The target is a periplasmic protein from Enterobacteriaceae, and the sequence modelled here may be one domain of it. The binder is a minibinder of 80 residues.

Target sequence: MKKLMIAITLATVAAAPAHAINAKYREQLERSGCNEMNAGQGCDIHKTKAQNAAEAKKSQNFSKFAGTYSVFLRNGQRIGNKIIVVKPHEVRYNGHLAERPRVVNGVLLFSVQEAQFSITSTHGNELGTWFNDANDTGGTIGR

Starting binder sequence: QEEEKEDKILAEVTKISAKIIAFILKAKDLKQLEEIEKKIKKFFDKYLKENKGSRLAKWIRNMMFALLNFYEKKEKELEQ

Predicted structure:
């Protein structure tokens, strides 16, 4: 009884001021989806992961990718003429909002149902690919 | 966290694919195009091995096939 209480008390009390602050901060980062690089810099440790994701979505800027894009099969056949529209804060496919648009390492990623789309910005030309997992179809994205 | 890792890999492969397409479009002869084919195989073998058994492997293979179709179209163009 005494040995167990002493061990628990020492570990809890000795660590509580510093470890509780650090542990609480780490928990806030984990729950908020923030990391030490972006906390207070566009990610709020007091919000949920979902809330921060929604705010990041609103603040995302797709201007480097702005314009219209067509969708092609692997064999070069056009199947969607000017079907993708990118604006500074939204991406549409066939007039409908794309799902989860985001920029990762200079690549615009978004989904439409089971189809995944990726577009890179190159000097003067955007190049991209798409893949539909539901029917194993895919191809390229171009202007 | 798993989705974030997948996004980084997909973005990386997409950027490599775009660079390879640029090389294909700039190829002046069949010899240059042949060297590009070696680059395609090397890059995609790496990423397919590293992502074996995941759904990313399907996406990576689709990108590879799209590049190979670009390659074949350019090859026919240069053979004229």

In the starting model, helices 1 and 3 of the binder lay against a face of the target built from strands and the loops beside them. On helix 1, Glu3 and Asp7 formed salt bridges with the target's Arg100 and Arg102, while Leu10, Ala11 and Thr14 followed a largely nonpolar strip that included Val104, Val107 and Leu109. On helix 3, Lys58 paired with target Asp133 and lay on Phe131, Trp59 covered Gln116 and Phe131, and Asn62, Phe65 and Asn69 gathered around target Arg74.

All structures and all binding outcomes in this document are computed, not measured. Each verdict rests on computed interface scores rather than experimental data, and whether any of these proteins binds in reality is unknown. Each step tested replacements on the parent sequence, meaning the best-ranked design up to that point.

The first step combined p.Leu10Ala + p.Asn62Leu. In the parent sequence, helix 1 residue Leu10 packed against the target's Leu109 and Gln116. Asn62, on helix 3, hydrogen-bonded to Arg74 and to the backbone of Trp130, and also touched Phe131 and Gly138. The modelled interface deteriorated, so the parent sequence stayed as it was. Ala10 had no lasting contact with the target, and Leu62 kept only packing, against Arg74, Phe131 and Gly138. A likely reason is that alanine was too small to replace leucine's contacts and leucine could not replace asparagine's hydrogen bonds, though the pair cannot be separated.

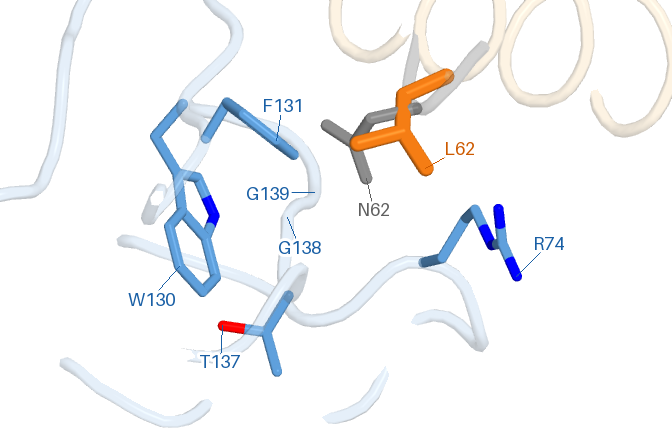
Close-up of p.Asn62Leu, with the old side chain in gray, the new one in orange and target residues, including Arg74, Trp130 and Phe131, in blue. Each close-up shows one of several predicted models, with close polar atoms joined by dashes; only those that persist from model to model count as bonds in the text.

Next came p.Ile21Val + p.Phe65Asp. Ile21, on helix 1, had packed on target Leu127, and Phe65, on helix 3, had lain against target Arg74. The predicted quality of the interface was essentially unchanged, and neither replacement was kept. Val21 and Asp65 each made only faint contact with their old partners. Both new side chains are smaller, which probably explains the thinner contacts; why this cost so little is not clear from the model.

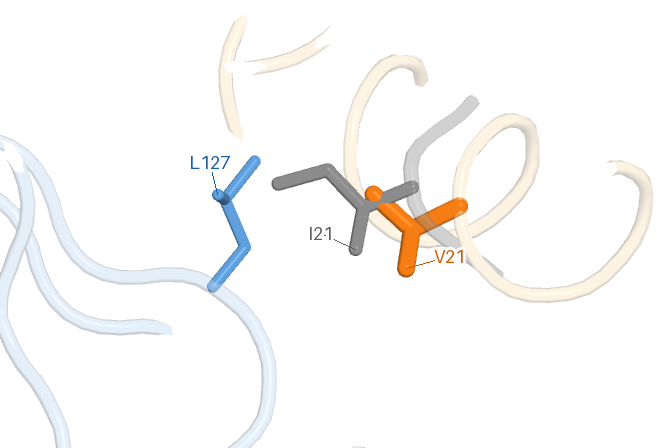
Close-up of p.Ile21Val beside target Leu127.

The third step returned to position 65 with p.Phe65Glu + p.Ala66Ser. Phe65 still packed on Arg74, while its neighbour Ala66 only grazed Arg74 and Thr140. This pair was predicted to stabilize the complex, and both replacements entered the parent sequence. Glu65 formed a salt bridge with Arg74; Ser66 stayed at the margin, lightly touching Arg74, Gly139 and Thr140. The new pairing of opposite charges is the plainest candidate for the gain, although serine's share was not tested separately.

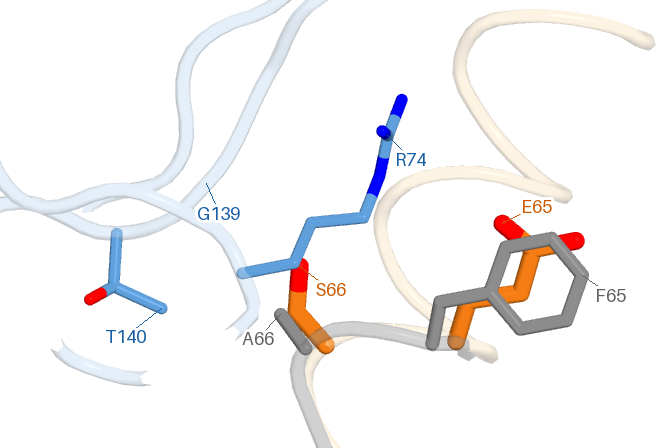
Close-up of p.Phe65Glu and p.Ala66Ser near target residues Arg74, Gly139 and Thr140.

The following step joined p.Gln1Leu + p.Lys58Gln. Gln1, at the binder's start, shared a hydrogen bond with target Gly40, backbone to backbone. Lys58 rested on Phe131 and formed a salt bridge with Asp133. With both replacements in place, the modelled interface deteriorated, and they were dropped. Leu1 preserved the backbone hydrogen bond, whereas Gln58 kept Phe131 but lost the salt bridge. Glutamine carries no charge to offer Asp133, so the contacts point towards position 58, without proving it.

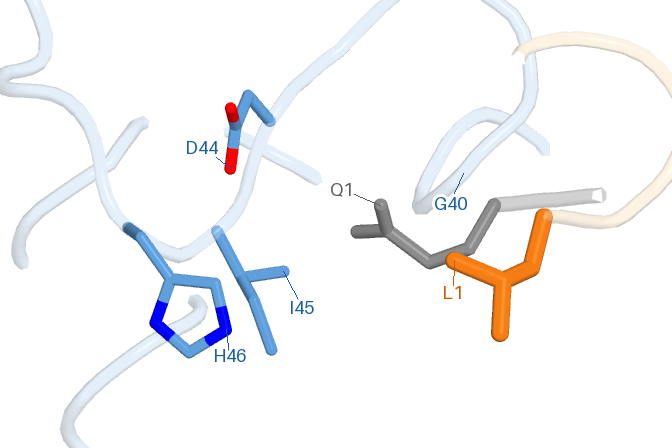
Close-up of p.Gln1Leu near target residues Gly40, Asp44, Ile45 and His46.

Position 58 changed again in p.Asp7Thr + p.Lys58Ile. Asp7 had paired with target Arg102 and packed on Val104 and Leu109; Lys58 had its contacts with Phe131 and Asp133. The pair was predicted to destabilize the complex severely, and the parent sequence was retained. The model no longer placed the binder reliably, so there were no new contacts to interpret. Both replacements removed a charge that had faced an opposite charge on the target, a reasonable explanation for the collapse, but their separate effects remain unknown.

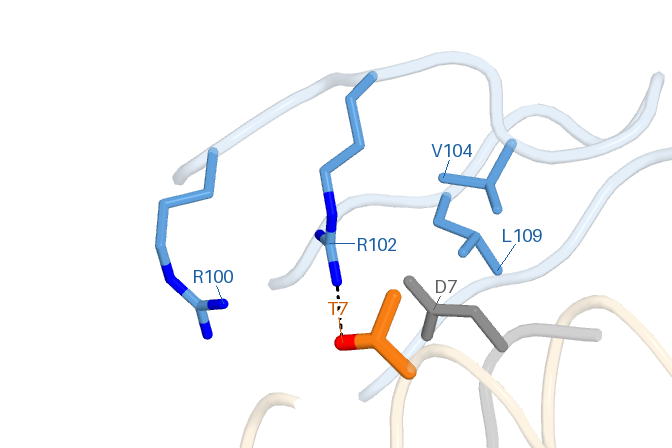
Close-up of p.Asp7Thr near target residues Arg100, Arg102, Val104 and Leu109.

Then p.Glu4Arg + p.Leu10Met was tried, both on helix 1. Glu4 sat near target Asp44, a meeting of like charges, and Leu10 now made only slight contact with Leu109. The modelled interface came out level with the parent sequence, which was left unchanged. Arg4 formed a salt bridge with Asp44, packed on Gly42 and hydrogen-bonded to its backbone, but also lay near the like-charged Lys47. Met10 packed on Leu109. Elsewhere, Lys58 lost its salt bridge with Asp133, and Thr14 and Asn62 lost packing on Thr120 and Gly138. These losses may have offset the gains.

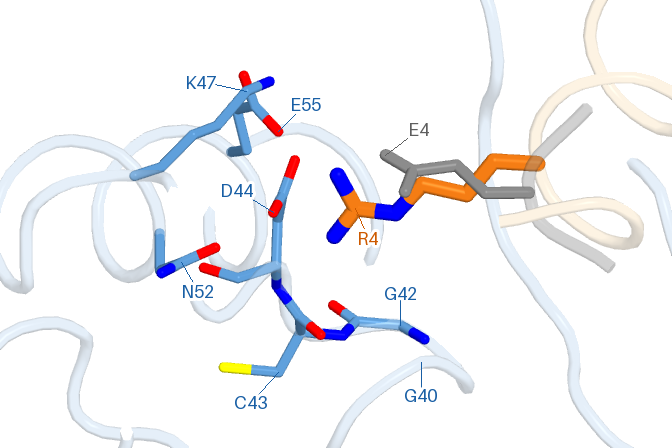
Close-up of p.Glu4Arg near target residues Gly42, Asp44 and Lys47.

The next step was p.Glu4Ser + p.Ala18Trp. Glu4 again started close to Asp44, and Ala18, further along helix 1, packed on target Leu127. Here the modelled interface deteriorated, and neither replacement was carried forward. Ser4 found no steady partner. Trp18 packed on Thr120, Leu127 and Gly128 and hydrogen-bonded to the backbone of Leu127, yet the whole binder shifted and Ile21 lost its packing on Leu127. The tryptophan's bulk may have forced that shift, so local contacts alone did not make a better interface.

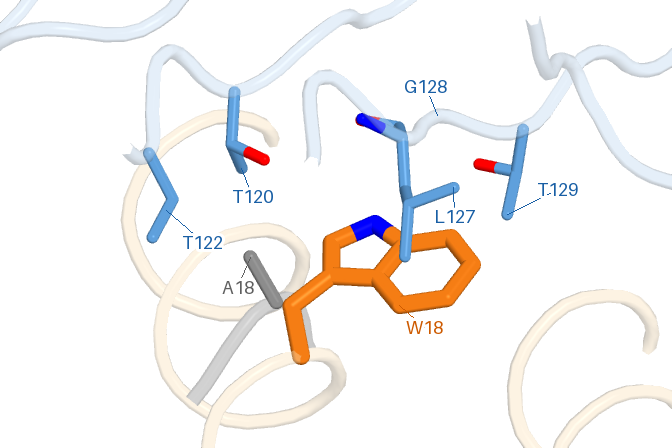
Close-up of p.Ala18Trp near target residues Thr120, Leu127 and Gly128.

Another helix 1 site was tested in p.Ala11Arg + p.Lys58Ala. Ala11 packed on target Val104 and Val107, and Lys58 still bridged to Asp133 while touching Phe131. The result was a drastic deterioration of the modelled interface, and the parent sequence stood. Once more the binder had no dependable placement, so no contacts could be read. A large, charged arginine is poorly suited to a site beside two valines, and alanine at 58 cannot pair with Asp133; either or both could have contributed.

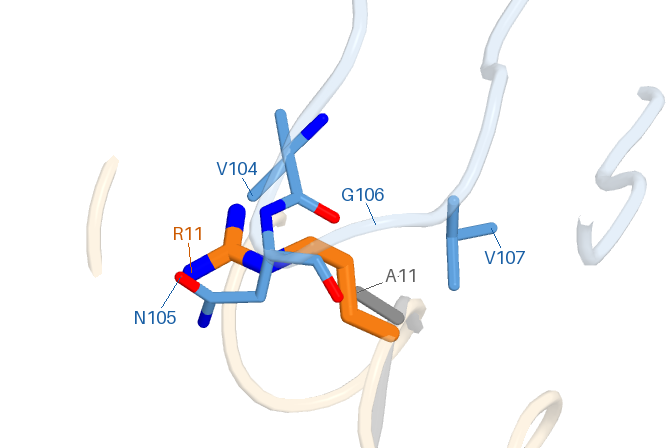
Close-up of p.Ala11Arg, with the variant laid onto the earlier design's pose, near target residues Val104, Asn105, Gly106 and Val107.

The step after that paired p.Lys15Glu + p.Asn62Ser. Lys15, on helix 1, hydrogen-bonded to the backbone of target Asn105 and packed on Val107. Asn62 held Arg74, the backbone of Trp130, Phe131 and Gly138. The modelled interface improved, and both replacements joined the parent sequence. Glu15 hydrogen-bonded to Thr122 and His123, while Ser62 kept its hydrogen bond to Arg74 and its packing on Phe131. Trp59 also gained packing on Gln116, although Ala18 lost Leu127. Glu15's new polar partners may account for the gain, but the two replacements were never tested apart.

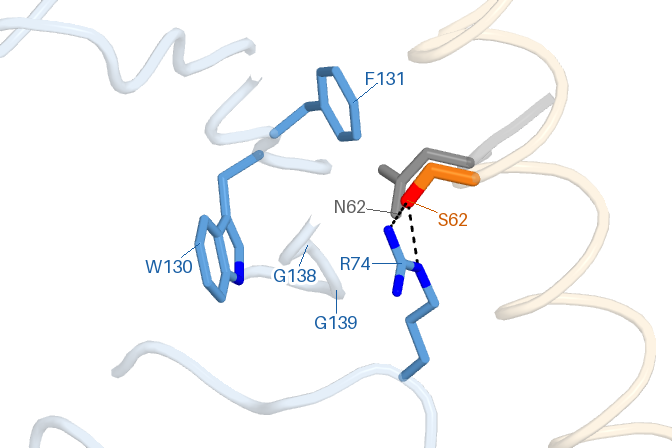
Close-up of p.Asn62Ser near target residues Arg74, Trp130, Phe131 and Gly138.

With that new parent, p.Lys19Glu + p.Ala22Leu was examined. Lys19 packed on target His123, and Ala22 had no steady contact. The computed interface was about as good as before, so the parent sequence did not change. Glu19 hydrogen-bonded to His123, and Leu22 packed on Thr122, His123, Asn125 and Leu127. Glu65, meanwhile, lost its packing on Arg74. The larger leucine plausibly reached more of the target, but the contacts do not explain why this brought no predicted benefit.

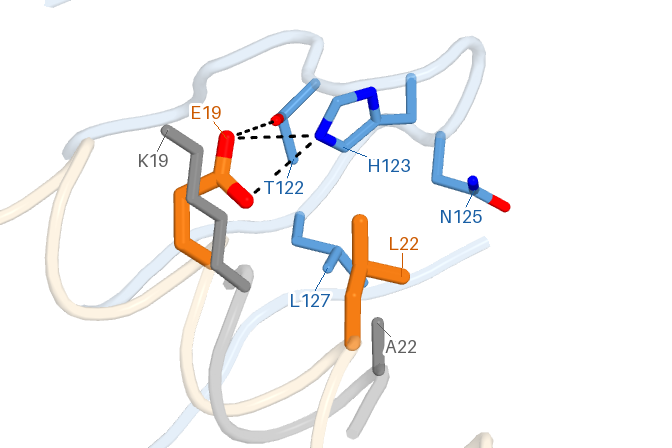
Close-up of p.Lys19Glu and p.Ala22Leu near target residues Thr122, His123, Asn125 and Leu127.

Position 15 was revisited in p.Glu15Val + p.Ala18His. Glu15 hydrogen-bonded to Thr122 and His123, and Ala18 now only brushed Thr120 and Glu126. This combination was predicted to destabilize the complex, and it was set aside. Val15 made just faint contact with Asn105, Val107 and Thr120, while His18 hydrogen-bonded to Thr120 and Thr122. Valine's side chain cannot form hydrogen bonds, so the loss of Glu15's polar contacts is a likely cause, apparently not repaid by the histidine.

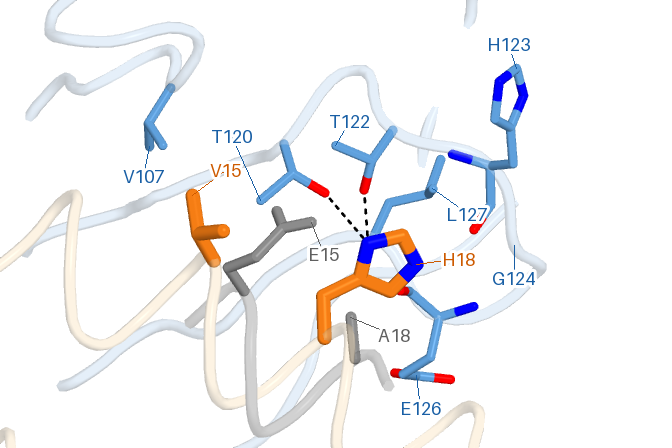
Close-up of p.Glu15Val and p.Ala18His near target residues Val107, Thr120, Thr122 and His123.

On helix 3, p.Lys58Ala + p.Asn69Lys followed. Lys58 had its salt bridge with Asp133 and its packing on Phe131; Asn69 packed on Arg74 and Asn75 and hydrogen-bonded to the backbone of both. The modelled interface deteriorated, leaving the parent sequence in place. Ala58 still touched Phe131 but had no salt bridge. Lys69 barely met Arg74, and Lys73 lost its hydrogen bond to the backbone of Asn75. Lost charge pairing at 58 and like charges at 69 both fit the result.

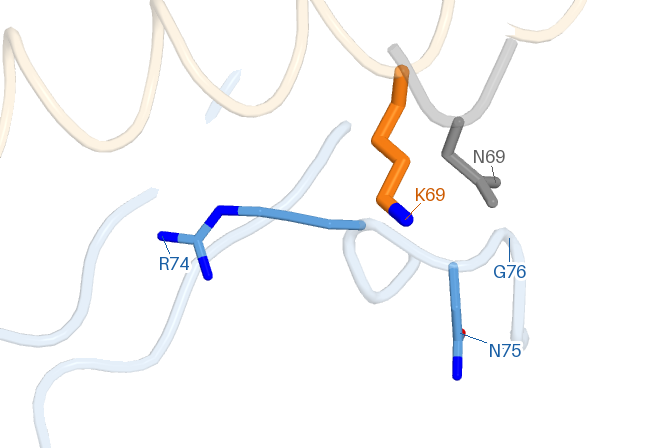
Close-up of p.Asn69Lys near target residues Arg74, Asn75 and Gly76.

Two lightly engaged positions were altered in p.Lys8Ala + p.Glu37Ala. Lys8, on helix 1, only skimmed target Val104 and Asn105, and Glu37, on helix 2, had no steady contact. No meaningful change was predicted, and neither replacement was adopted. Ala8 made the same faint contacts, and Ala37 made none. Since neither original side chain contributed much at the interface, there was probably little to lose.

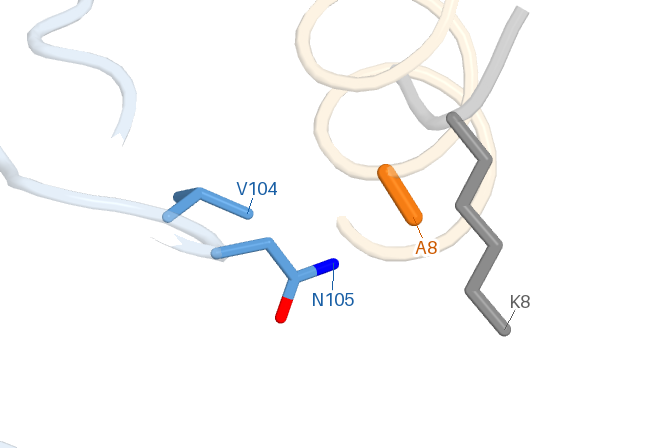
Close-up of p.Lys8Ala near target residues Val104 and Asn105.

Next, p.Ala18Ile + p.Lys19Glu was modelled. Ala18 made faint contact with Thr120 and Glu126, and Lys19 packed on His123. The variant performed on a par with the parent sequence, which was kept. Ile18 packed on Thr120, Glu126, Leu127 and Gly128, but Glu19 had no steady contact this time. The larger nonpolar side chain filled out one site while the other lost its contact, so the two effects may have cancelled.

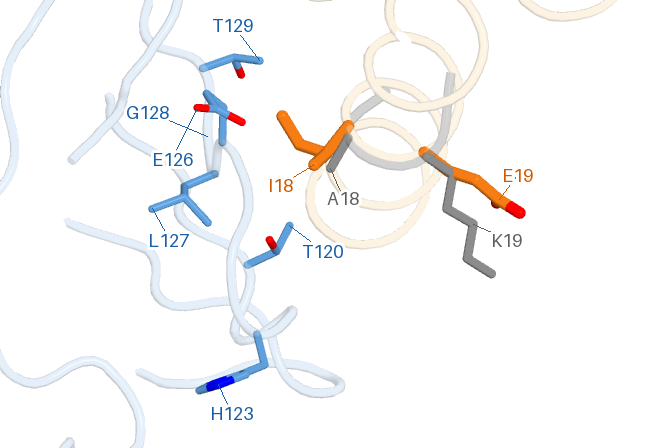
Close-up of p.Ala18Ile and p.Lys19Glu near target residues Thr120, His123, Glu126 and Leu127.

A further step brought together p.Lys8His + p.Phe70Asp. Lys8 touched Val104 and Asn105 only lightly, while Phe70, on helix 3, packed on target Glu126. The modelled interface deteriorated, and the parent sequence remained. His8 packed on Val104 and hydrogen-bonded to Asn105, but Asp70 had no steady contact. The binder also shifted, and Glu65 lost both its packing on Arg74 and its salt bridge with it. Aspartate is small and shares Glu126's negative charge, which makes it a plausible culprit, though the partner replacement leaves this open.

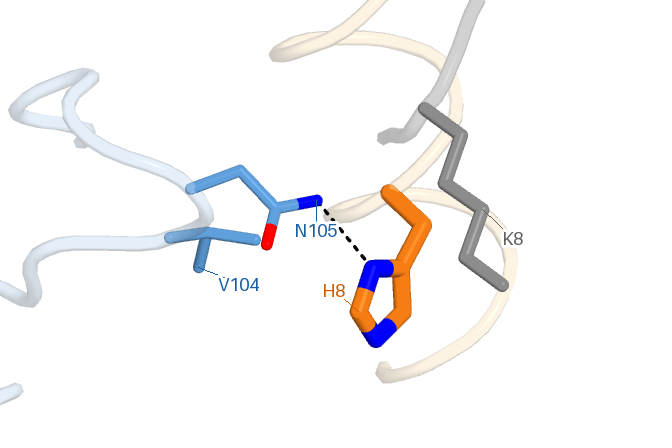
Close-up of p.Lys8His near target residues Val104 and Asn105.

Isoleucine appeared at 18 once more in p.Ala18Ile + p.Arg55Lys. Ala18 made its usual faint contacts with Thr120 and Glu126, and Arg55, in a loop, had no steady target contact. The predicted interface was neither better nor worse to any meaningful degree, and nothing was carried forward. Ile18 packed on Glu126, Leu127 and Gly128, and Glu15 gained packing on Val107 and Thr120. Lys55, like Arg55, stayed out of contact. The added packing suits isoleucine's size, but the contacts do not show why it failed to help.

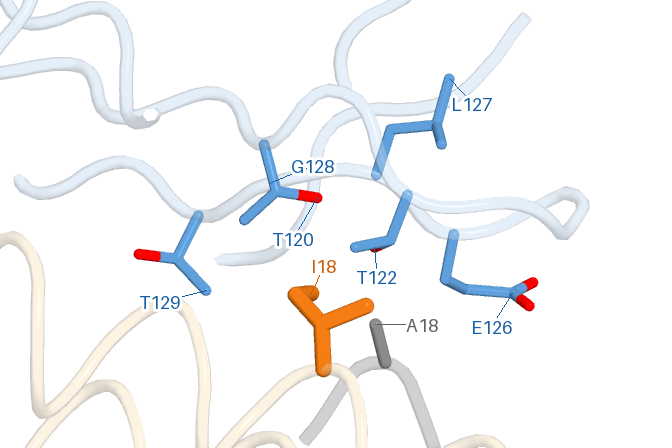
Close-up of p.Ala18Ile near target residues Thr120, Glu126, Leu127 and Gly128.

The best design overall was therefore the parent sequence carrying p.Lys15Glu, p.Asn62Ser, p.Phe65Glu and p.Ala66Ser, with a better predicted interface than the starting design.

Final binder sequence: QEEEKEDKILAEVTEISAKIIAFILKAKDLKQLEEIEKKIKKFFDKYLKENKGSRLAKWIRSMMESLLNFYEKKEKELEQ

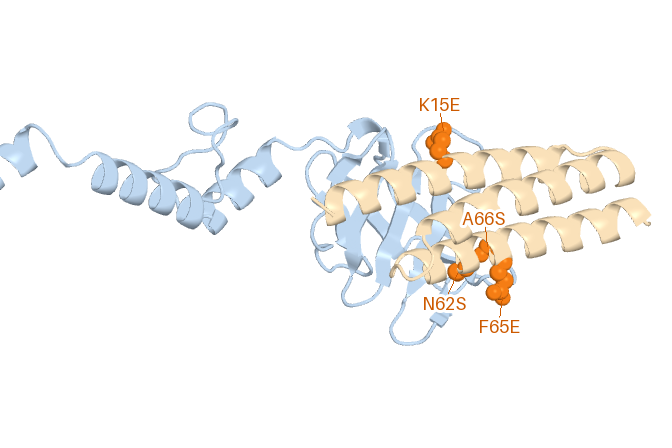
The whole final complex, with the target in pale blue, the binder in pale orange and the side chains that differ from the start shown as orange spheres.

For this target, the predictions favor opposite charges paired around a nonpolar centre. Acidic side chains suit positions 3 and 7, facing Arg100 and Arg102, and glutamate suits 65, facing Arg74; the shorter aspartate made only faint contact there. Lysine is favored at 58, beside Asp133 and Phe131: every variant lacking it ranked lower, though always alongside another replacement. Position 11 appears to need something small and nonpolar against Val104 and Val107, and Trp59 supplies broad aromatic packing around Phe131.

Polar side chains look useful at 15, near Thr122 and His123, at 62, where serine kept the Arg74 contact, and at 69, where asparagine reaches the backbone of Arg74 and Asn75. Position 70 seems better served by phenylalanine than by an acid near Glu126. At 18, isoleucine was tolerated without benefit, while tryptophan and histidine appeared only in variants that ranked lower. The predictions advise against removing paired charges, placing a bulky charge at position 11, or counting new contacts as a gain when the rest of the interface shifts. Because replacements were tested in pairs, these remain leads to test one at a time.